Biochemist: The target is a RusA family crossover junction endodeoxyribonuclease from Clostridium.

Target sequence: MEKFRVAFIVPGEPKGKGRPRFNTKTGRTYTPGDTINYENLVKVQYQTLVGDKYTDKPIEAVITCYYGMPKSMSKSNREKVYHGKLRPTKKPDLDNIAKIVLDSLNGLAYKDDSQVVSLRIDKHYADKPLVKVELYEVEHE

Starting minibinder: MLYKDIKTKEEFQKFLLSFGENGLKAIEWAEKNMSPEDAEKAKNKIFLEQAEYTEEYIKRFNQ

Predicted complex (target, then binder):
Amino acid sequence: MEKFRVAFIVPGEPKGKGRPRFNTKTGRTYTPGDTINYENLVKVQYQTLVGDKYTDKPIEAVITCYYGMPKSMSKSNREKVYHGKLRPTKKPDLDNIAKIVLDSLNGLAYKDDSQVVSLRIDKHYADKPLVKVELYEVEHE
Amino acid sequence: MLYKDIKTKEEFQKFLLSFGENGLKAIEWAEKNMSPEDAEKAKNKIFLEQAEYTEEYIKRFNQ
Repeated sequence: MEKFRVAFIVPGEPKGKGRPRFNTKTGRTYTPGDTINYENLVKVQYQTLVGDKYTDKPIEAVITCYYGMPKSMSKSNREKVYHGKLRPTKKPDLDNIAKIVLDSLNGLAYKDDSQVVSLRIDKHYADKPLVKVELYEVEHE
Repeated sequence: MLYKDIKTKEEFQKFLLSFGENGLKAIEWAEKNMSPEDAEKAKNKIFLEQAEYTEEYIKRFNQ
């Protein structure tokens, strides 16, 4: 009997859940394209790298967000990053990232993200921006 | 087989799924058999490879 476990990445800069906005060029109300595109990317990444694994059990989620280092970042600050001494303190906020990532997996990894009973989320700088997602079935009751 | 030899979208999709499945097994092996520090390095390499292959897939087939 295989226990539910998945590990996958979402490439690119971390994104958070956005509110509906007004497009001044078209005069239309819309959900920000970054939000829609990112939700679709999370779903595609799950389906492509994981497939159709699904659980009705409680889950622990561990999300690690890697923000790209600005090209203007000094060599001194890059060294601090490589030694774990400098971490991002900029948007998007971790709670917004967790929301978009976990909501995107409703109907794919689980029925509803209320099944997530433990969540750890961290932000770091990296050369390559991405979001690392790990989901674990909770062992005991 | 190297991903650069793959010619079709469908073959690349199968490669990505297989890589994801084998990657998870490798992650689990590293966690059981390596120090926590070495396991984390091994896991991060696998995640970076997922990113590289995904970006190449998008580049070739999702314009």

Structural biologist: All structures and mutation effects here are inferred from computational predictions, not measured.

Biochemist: What does Ile27Leu/Lys43Asn do to the binder?

Structural biologist: Ile27, in helix 1, grazes target Arg5 and Ala7. Lys43, in helix 2, forms a salt bridge with target Glu134 but lies near the like-charged Arg5. The candidate ranks far below its parent, the starting design. Leu27 grazes only Ala7, and Asn43 hydrogen-bonds to target Lys132. Losing the salt bridge may outweigh any relief from repulsion, though either mutation could be responsible.

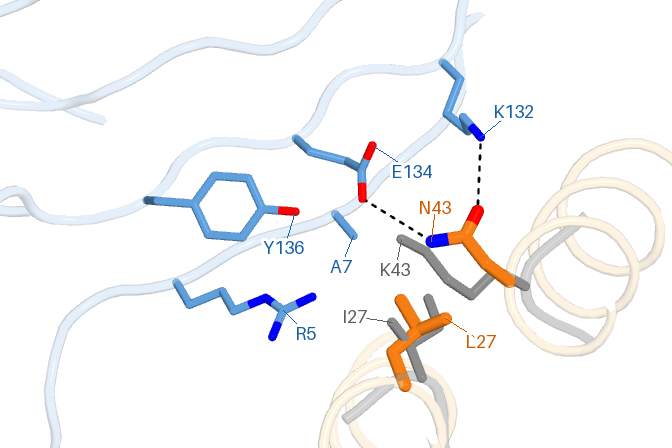
Ile27Leu/Lys43Asn near target Arg5, Ala7, Lys132 and Glu134, with old side chains gray, new ones orange and target residues blue. Throughout, dashed lines are the polar contacts of just the one model drawn; a bond that most other predictions lack is treated as absent in the text.

Biochemist: How about Phe47Arg/Glu55Leu, both in helix 2?

Structural biologist: Phe47 lies across the target's strands, on Ala7, Phe8, Ile9, Lys132 and Glu134, while Glu55 pairs with target Lys128. The calculation strongly disfavors this candidate and cannot place it reliably. Putting a charge where a ring packed and removing a salt bridge are both plausible costs.

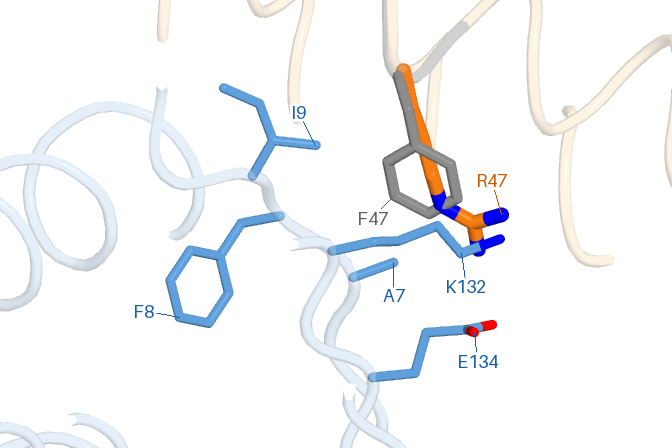
Phe47Arg overlaid on the parent's pose, with target Ala7, Phe8, Ile9, Lys132 and Glu134.

Biochemist: And Leu16Ile/Lys43Asn/Ala51Met?

Structural biologist: Leu16, in helix 1, rests against the target helix at Thr48 and Leu49. Lys43 has its bridge to target Glu134, and Ala51, in helix 2, meets target Ile9 and Lys128. The modelled interaction gets much weaker, with no dependable arrangement to inspect. Methionine might crowd the space alanine occupies, but the three effects cannot be separated.

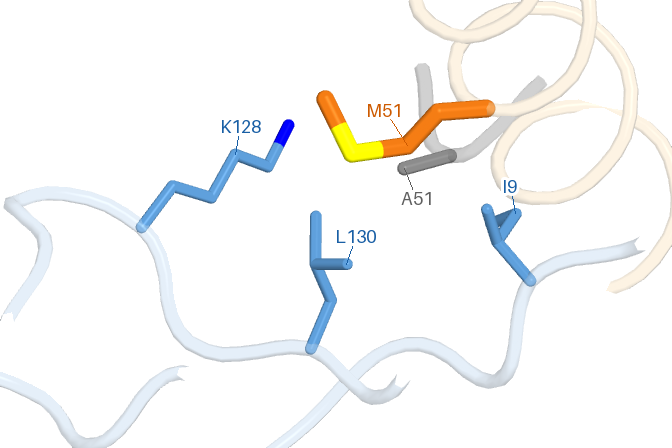
Ala51Met beside target Ile9, Lys128 and Leu130.

Biochemist: What happens with Leu16Tyr/Leu24Phe/Glu28Ala?

Structural biologist: All sit in helix 1. Leu16 contacts target Thr48 and Leu49, Leu24 leans on target Arg5, and Glu28 just reaches that arginine. This candidate ranks far lower. Its placement is uncertain, so poor accommodation of two bulky rings is only a guess.

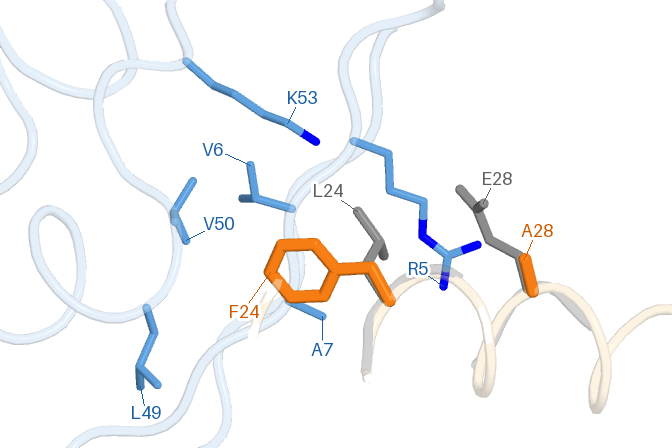
Leu24Phe/Glu28Ala superimposed on the parent's pose, near target Arg5, Val6, Ala7, Leu49 and Val50.

Biochemist: And Leu16Phe/Leu24Gln/Glu28Lys, at the same positions?

Structural biologist: The same contacts with target Thr48, Leu49 and Arg5 are at stake, and the modelled interaction gets weaker. Phe16 keeps leucine's partners. Gln24 hydrogen-bonds to the target backbone at Ala7 and Leu49 and touches Val50 and Lys53, while Lys28 lies against target Arg5, near Lys53. Elsewhere, despite some added packing, binder Leu17 loses its backbone hydrogen bond to target Thr48 and its contact with Val50. Those losses and charge repulsion may outweigh the gains.

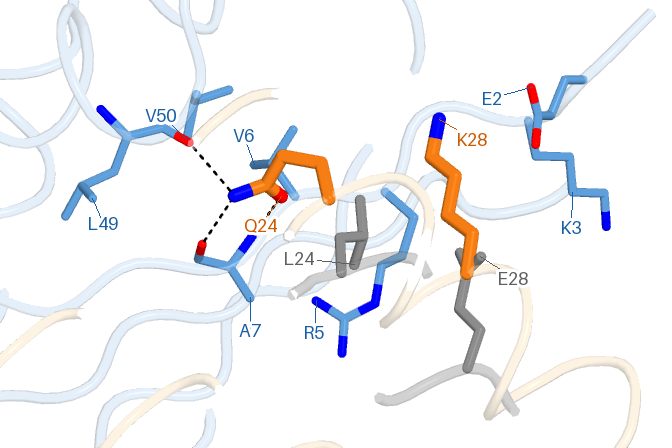
Leu24Gln/Glu28Lys among target Arg5, Val6, Ala7, Leu49 and Val50.

Biochemist: What comes of Leu17Lys/Gln50Leu?

Structural biologist: Leu17, in helix 1, has that backbone bond to target Thr48 and packs against Val50. Gln50, in helix 2, hydrogen-bonds to the backbone of target Ile9 and touches Leu49. The pair is heavily disfavored, and no trustworthy complex emerges. Lysine probably suits a valine neighbor poorly, and leucine's side chain cannot replace glutamine's hydrogen bond.

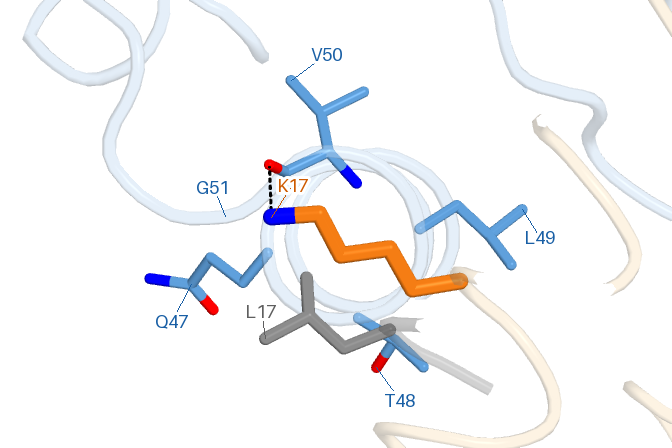
Leu17Lys alongside target Gln47, Thr48, Leu49, Val50 and Gly51.

Biochemist: Where does Leu17Ile/Leu24Gly/Phe47Ile rank?

Structural biologist: Leu17 contacts target Thr48 and Val50, Leu24 meets target Arg5, and Phe47 covers the target strands. The candidate falls far below the parent, with its position unresolved. Glycine and beta-branched isoleucine suit helices less well than leucine, and the aromatic ring is gone, so both folding and packing might suffer.

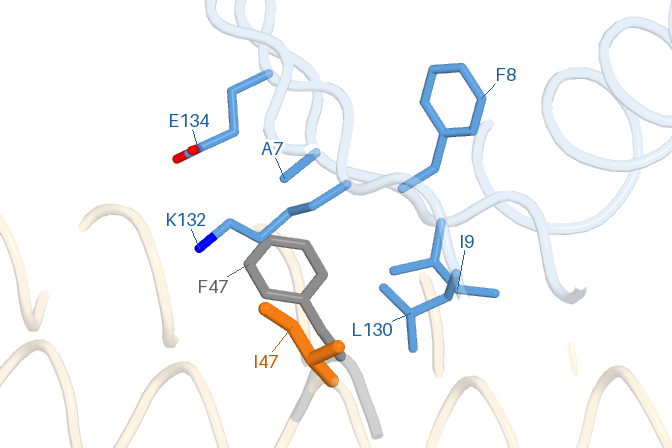
Phe47Ile laid onto the parent's pose, with target Ala7, Phe8, Ile9, Leu130, Lys132 and Glu134.

Biochemist: What about Leu24Arg/Glu28Gln/Gln50Leu?

Structural biologist: Leu24 and, faintly, Glu28 touch target Arg5, while Gln50 bonds to the backbone of target Ile9. The modelled interaction weakens greatly. The geometry is too uncertain to read, but adding a positive charge and removing a negative one near Arg5 could hurt, as could losing the hydrogen bond.

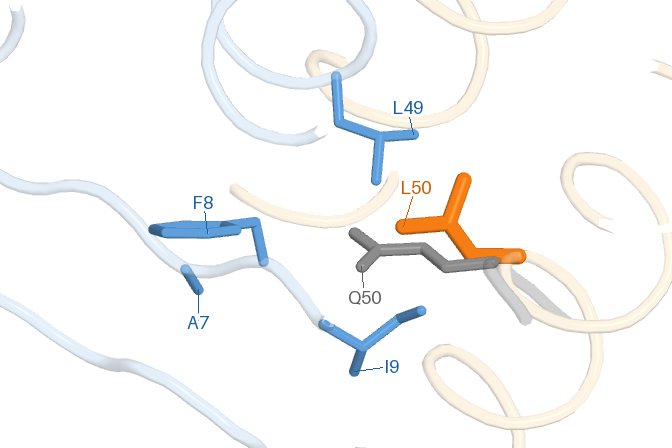
Gln50Leu overlaid on the parent's pose, near target Ala7, Phe8, Ile9 and Leu49.

Biochemist: How does Leu16Met/Glu21Gln fare?

Structural biologist: In the parent, still the starting design, Leu16 rests on target Thr48 and Leu49, and Glu21, also in helix 1, brushes Leu49. The calculation favors this candidate, which becomes the parent. Met16 keeps the same partners, Gln21 brushes target Leu49 and Val50, and binder Leu24 gains contact with target Val6. A flexible methionine or less charge beside a nonpolar patch may help, but these small contact changes don't settle why.

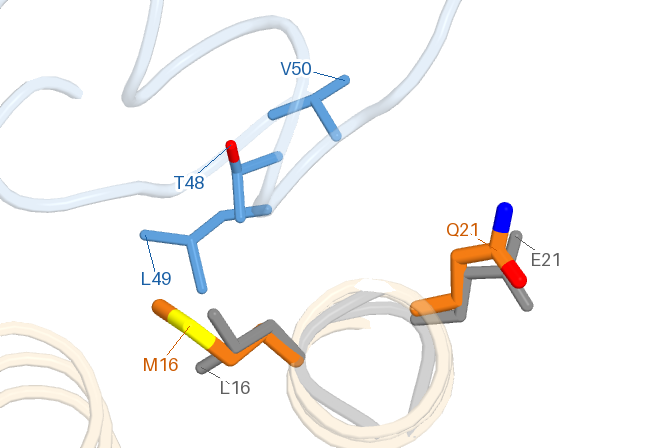
Leu16Met/Glu21Gln beside target Thr48, Leu49 and Val50.

Biochemist: And Gln50Met/Ile58Leu/Asn62Ile?

Structural biologist: In this parent, Gln50 hydrogen-bonds to the target backbone at Ala7 and Ile9 and touches Leu49. Ile58 in helix 2 and Asn62 in the following loop make no consistent contact. The modelled interaction gets stronger, and all three mutations pass into the new parent. Met50 nestles against target Phe8, Ile9 and Leu49, though binder Phe47 loses contact with Phe8. Leu58 skims target Pro11 and Leu41, and Ile62 finds no steady partner. Nonpolar packing at position 50 plausibly repays the lost hydrogen bonds, but that mutation is not tested alone.

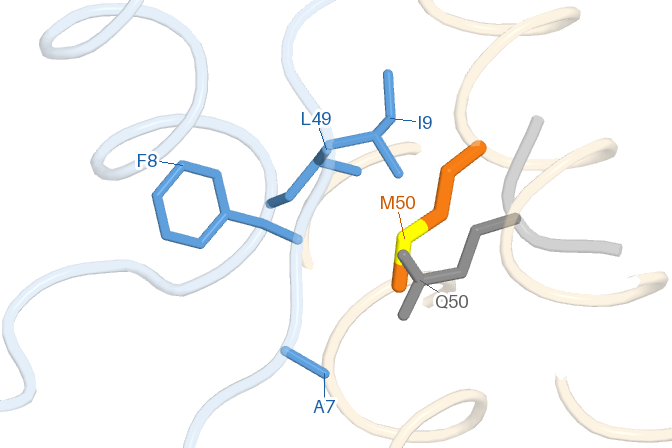
Gln50Met with target Ala7, Phe8, Ile9 and Leu49.

Biochemist: What does Leu17Phe/Ala51Leu/Glu55Val do?

Structural biologist: Leu17 holds target Thr48 and Val50, Ala51 now lightly touches target Ile9, Lys128 and Leu130, and Glu55 pairs with that lysine. The candidate ranks much lower. The binder sits differently, and none of the new residues makes lasting contact. Larger side chains at 17 and 51, along with the lost salt bridge, may undermine the parent's arrangement.

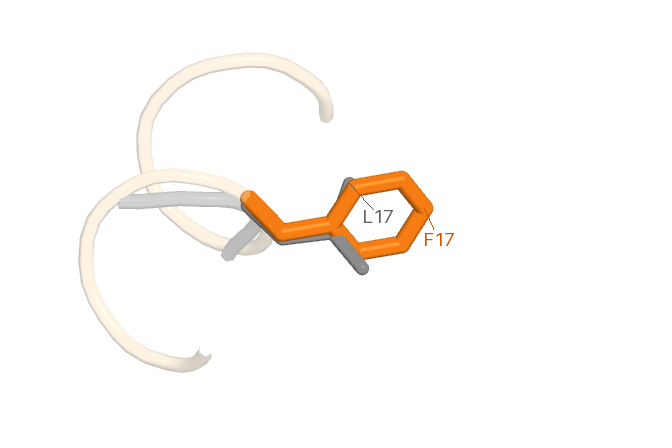
Leu17Phe, with the parent binder laid onto the candidate's pose and no target residues drawn.

Biochemist: How about Met50Leu/Glu55Arg/Leu58Ala?

Structural biologist: Met50 sits against target Phe8, Ile9 and Leu49, Glu55 bridges to target Lys128, and Leu58 skims target Pro11 and Leu41. The calculation sharply disfavors the combination and yields no reliable docking. Arg55 would be expected to repel Lys128. Branched leucine may also fit position 50 less well than methionine, though it always appears with other mutations.

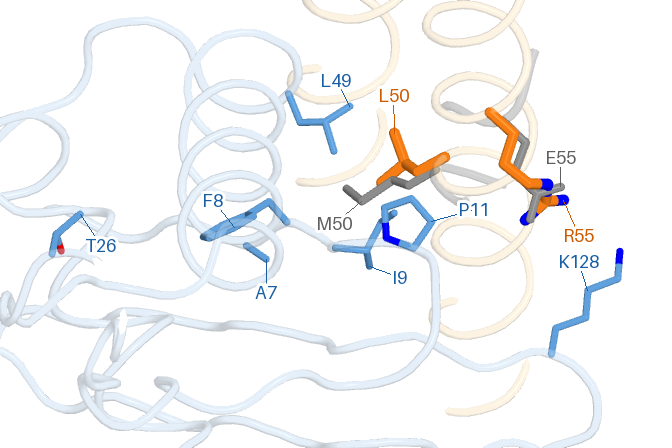
Met50Leu/Glu55Arg near target Phe8, Ile9, Pro11, Leu49 and Lys128.

Biochemist: What happens with Leu24Ile/Lys59Ala/Gln63Lys?

Structural biologist: Leu24 leans on target Arg5, whereas Lys59 in helix 2 and Gln63 at the binder's end have no regular partners. The ranking is essentially unchanged, so the parent stays. Ile24 packs against target Val6 and Ala7 instead, binder Glu28 settles against Arg5, and Ala59 and Lys63 remain unengaged. One patch of packing seems to substitute for another.

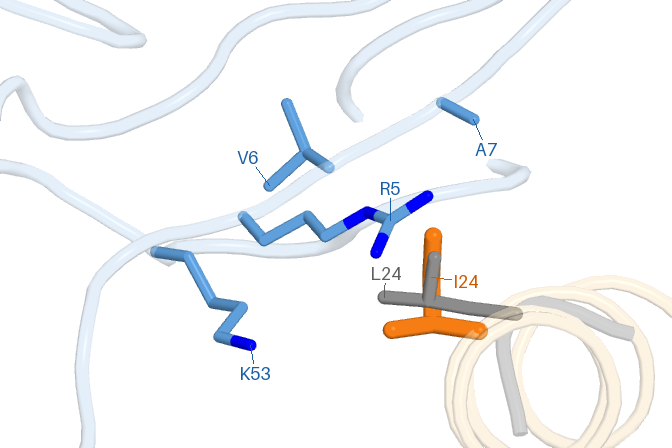
Leu24Ile beside target Arg5, Val6, Ala7 and Lys53.

Biochemist: And Leu24Ile/Phe47Leu?

Structural biologist: Leu24 meets target Arg5, and Phe47 covers target Ala7, Ile9, Lys132 and Glu134. Here the modelled interaction gets weaker. Ile24 again moves to target Val6 and Ala7. Leu47 reaches target Phe8 but gives up Glu134, and binder Met50 loses target Ile9, although binder Lys43 and Asn44 gain contacts. Since Leu24Ile is tolerated in the previous candidate, Phe47Leu is the likelier cause, perhaps because a broad ring covers the strands better.

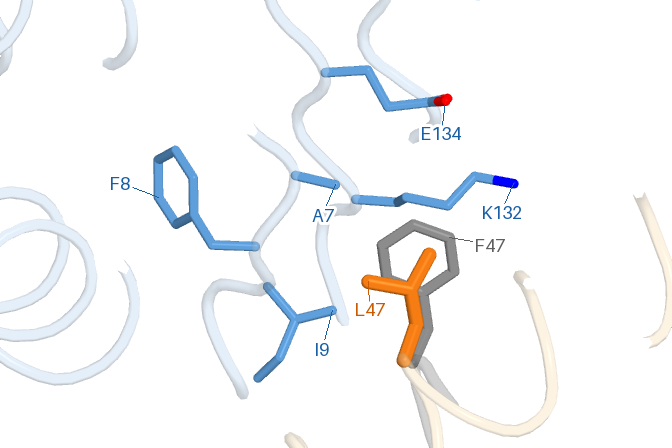
Phe47Leu with target Ala7, Phe8, Ile9, Lys132 and Glu134.

Biochemist: How does Leu17Gln/Gln63Lys compare?

Structural biologist: Leu17 has its backbone bond to target Thr48 and packs against Val50, while Gln63 has no steady partner. This candidate ranks far lower. Gln17 keeps the backbone bond but lies against Thr48 instead of Val50, and Lys63 just reaches target Asp34. Gln63Lys also appears in the candidate with unchanged ranking, which points to lost nonpolar packing at position 17.

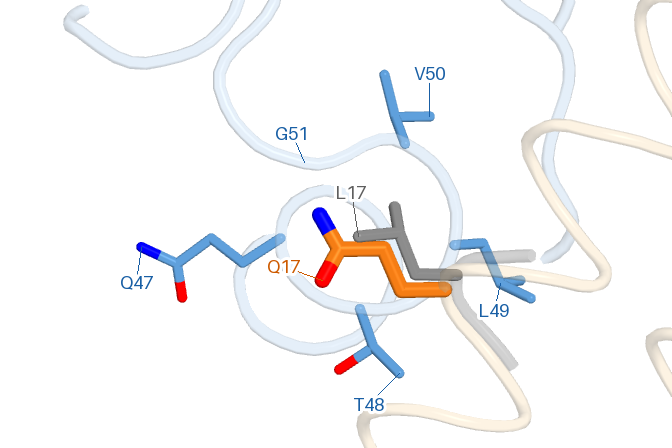
Leu17Gln alongside target Gln47, Thr48, Leu49, Val50 and Gly51.

Biochemist: What about Leu17Met/Leu58Asp?

Structural biologist: Leu17 engages target Thr48 and Val50, and Leu58 lightly touches target Pro11 and Leu41. The pair is strongly disfavored. The binder shifts, bringing Met17 against target Pro11 and Leu130 and Asp58 just up to target Thr48. Either losing leucine's shape at 17 or placing a charge near nonpolar residues at 58 could drive the move.

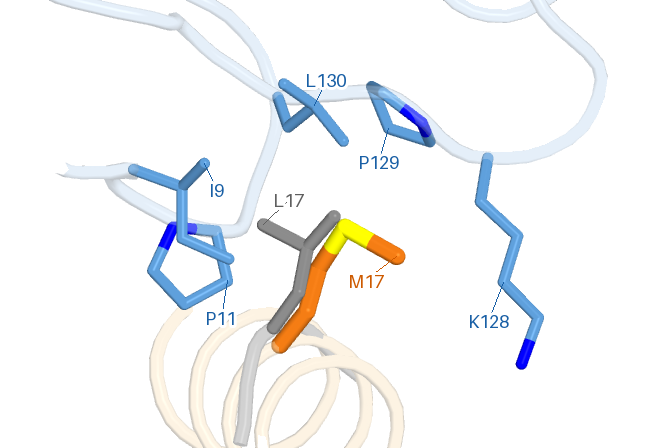
Leu17Met, with the parent binder laid onto the candidate's pose, near target Ile9, Pro11, Lys128 and Leu130.

Biochemist: Which design ranks highest overall?

Structural biologist: The one carrying Leu16Met/Glu21Gln/Gln50Met/Ile58Leu/Asn62Ile. It ranks far above the starting design, and its interface is predicted with confidence.

Final sequence: MLYKDIKTKEEFQKFMLSFGQNGLKAIEWAEKNMSPEDAEKAKNKIFLEMAEYTEEYLKRFIQ

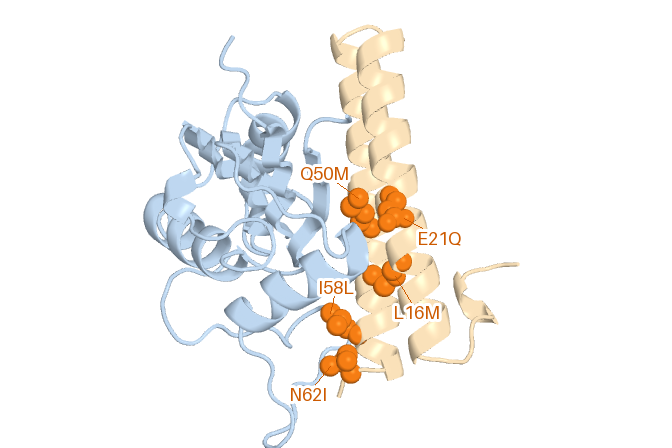
The whole final complex, with the target pale blue, the binder pale orange and side chains that differ from the start as orange spheres.

Biochemist: So what does this target want from a binder?

Structural biologist: The predictions favor a nonpolar center with polar contacts around it. Binder position 47 appears to want an aromatic ring over target Ala7, Ile9, Lys132 and Glu134, and position 17 a leucine against target Val50, with its backbone bonded to Thr48. Methionine fits at 50, against target Phe8, Ile9 and Leu49, and at 16, against target Thr48 and Leu49, although each shares credit with accompanying mutations. Around these, the favored design keeps salt bridges from binder Glu31, Glu40 and Glu55 to target Arg5, Lys132 and Lys128, respectively, and a hydrogen bond from binder Thr54 to target Gln45. Of those four positions, only 55 is varied here.

Binder position 24 seems to accept leucine or isoleucine, and 59 and 63 look tolerant. The calculation disfavors every candidate that replaces binder Leu17, Lys43, Phe47 or Glu55, enlarges Ala51 or puts leucine at 50. All of those carry several mutations, so they suggest what to avoid without fixing the cost of any single change.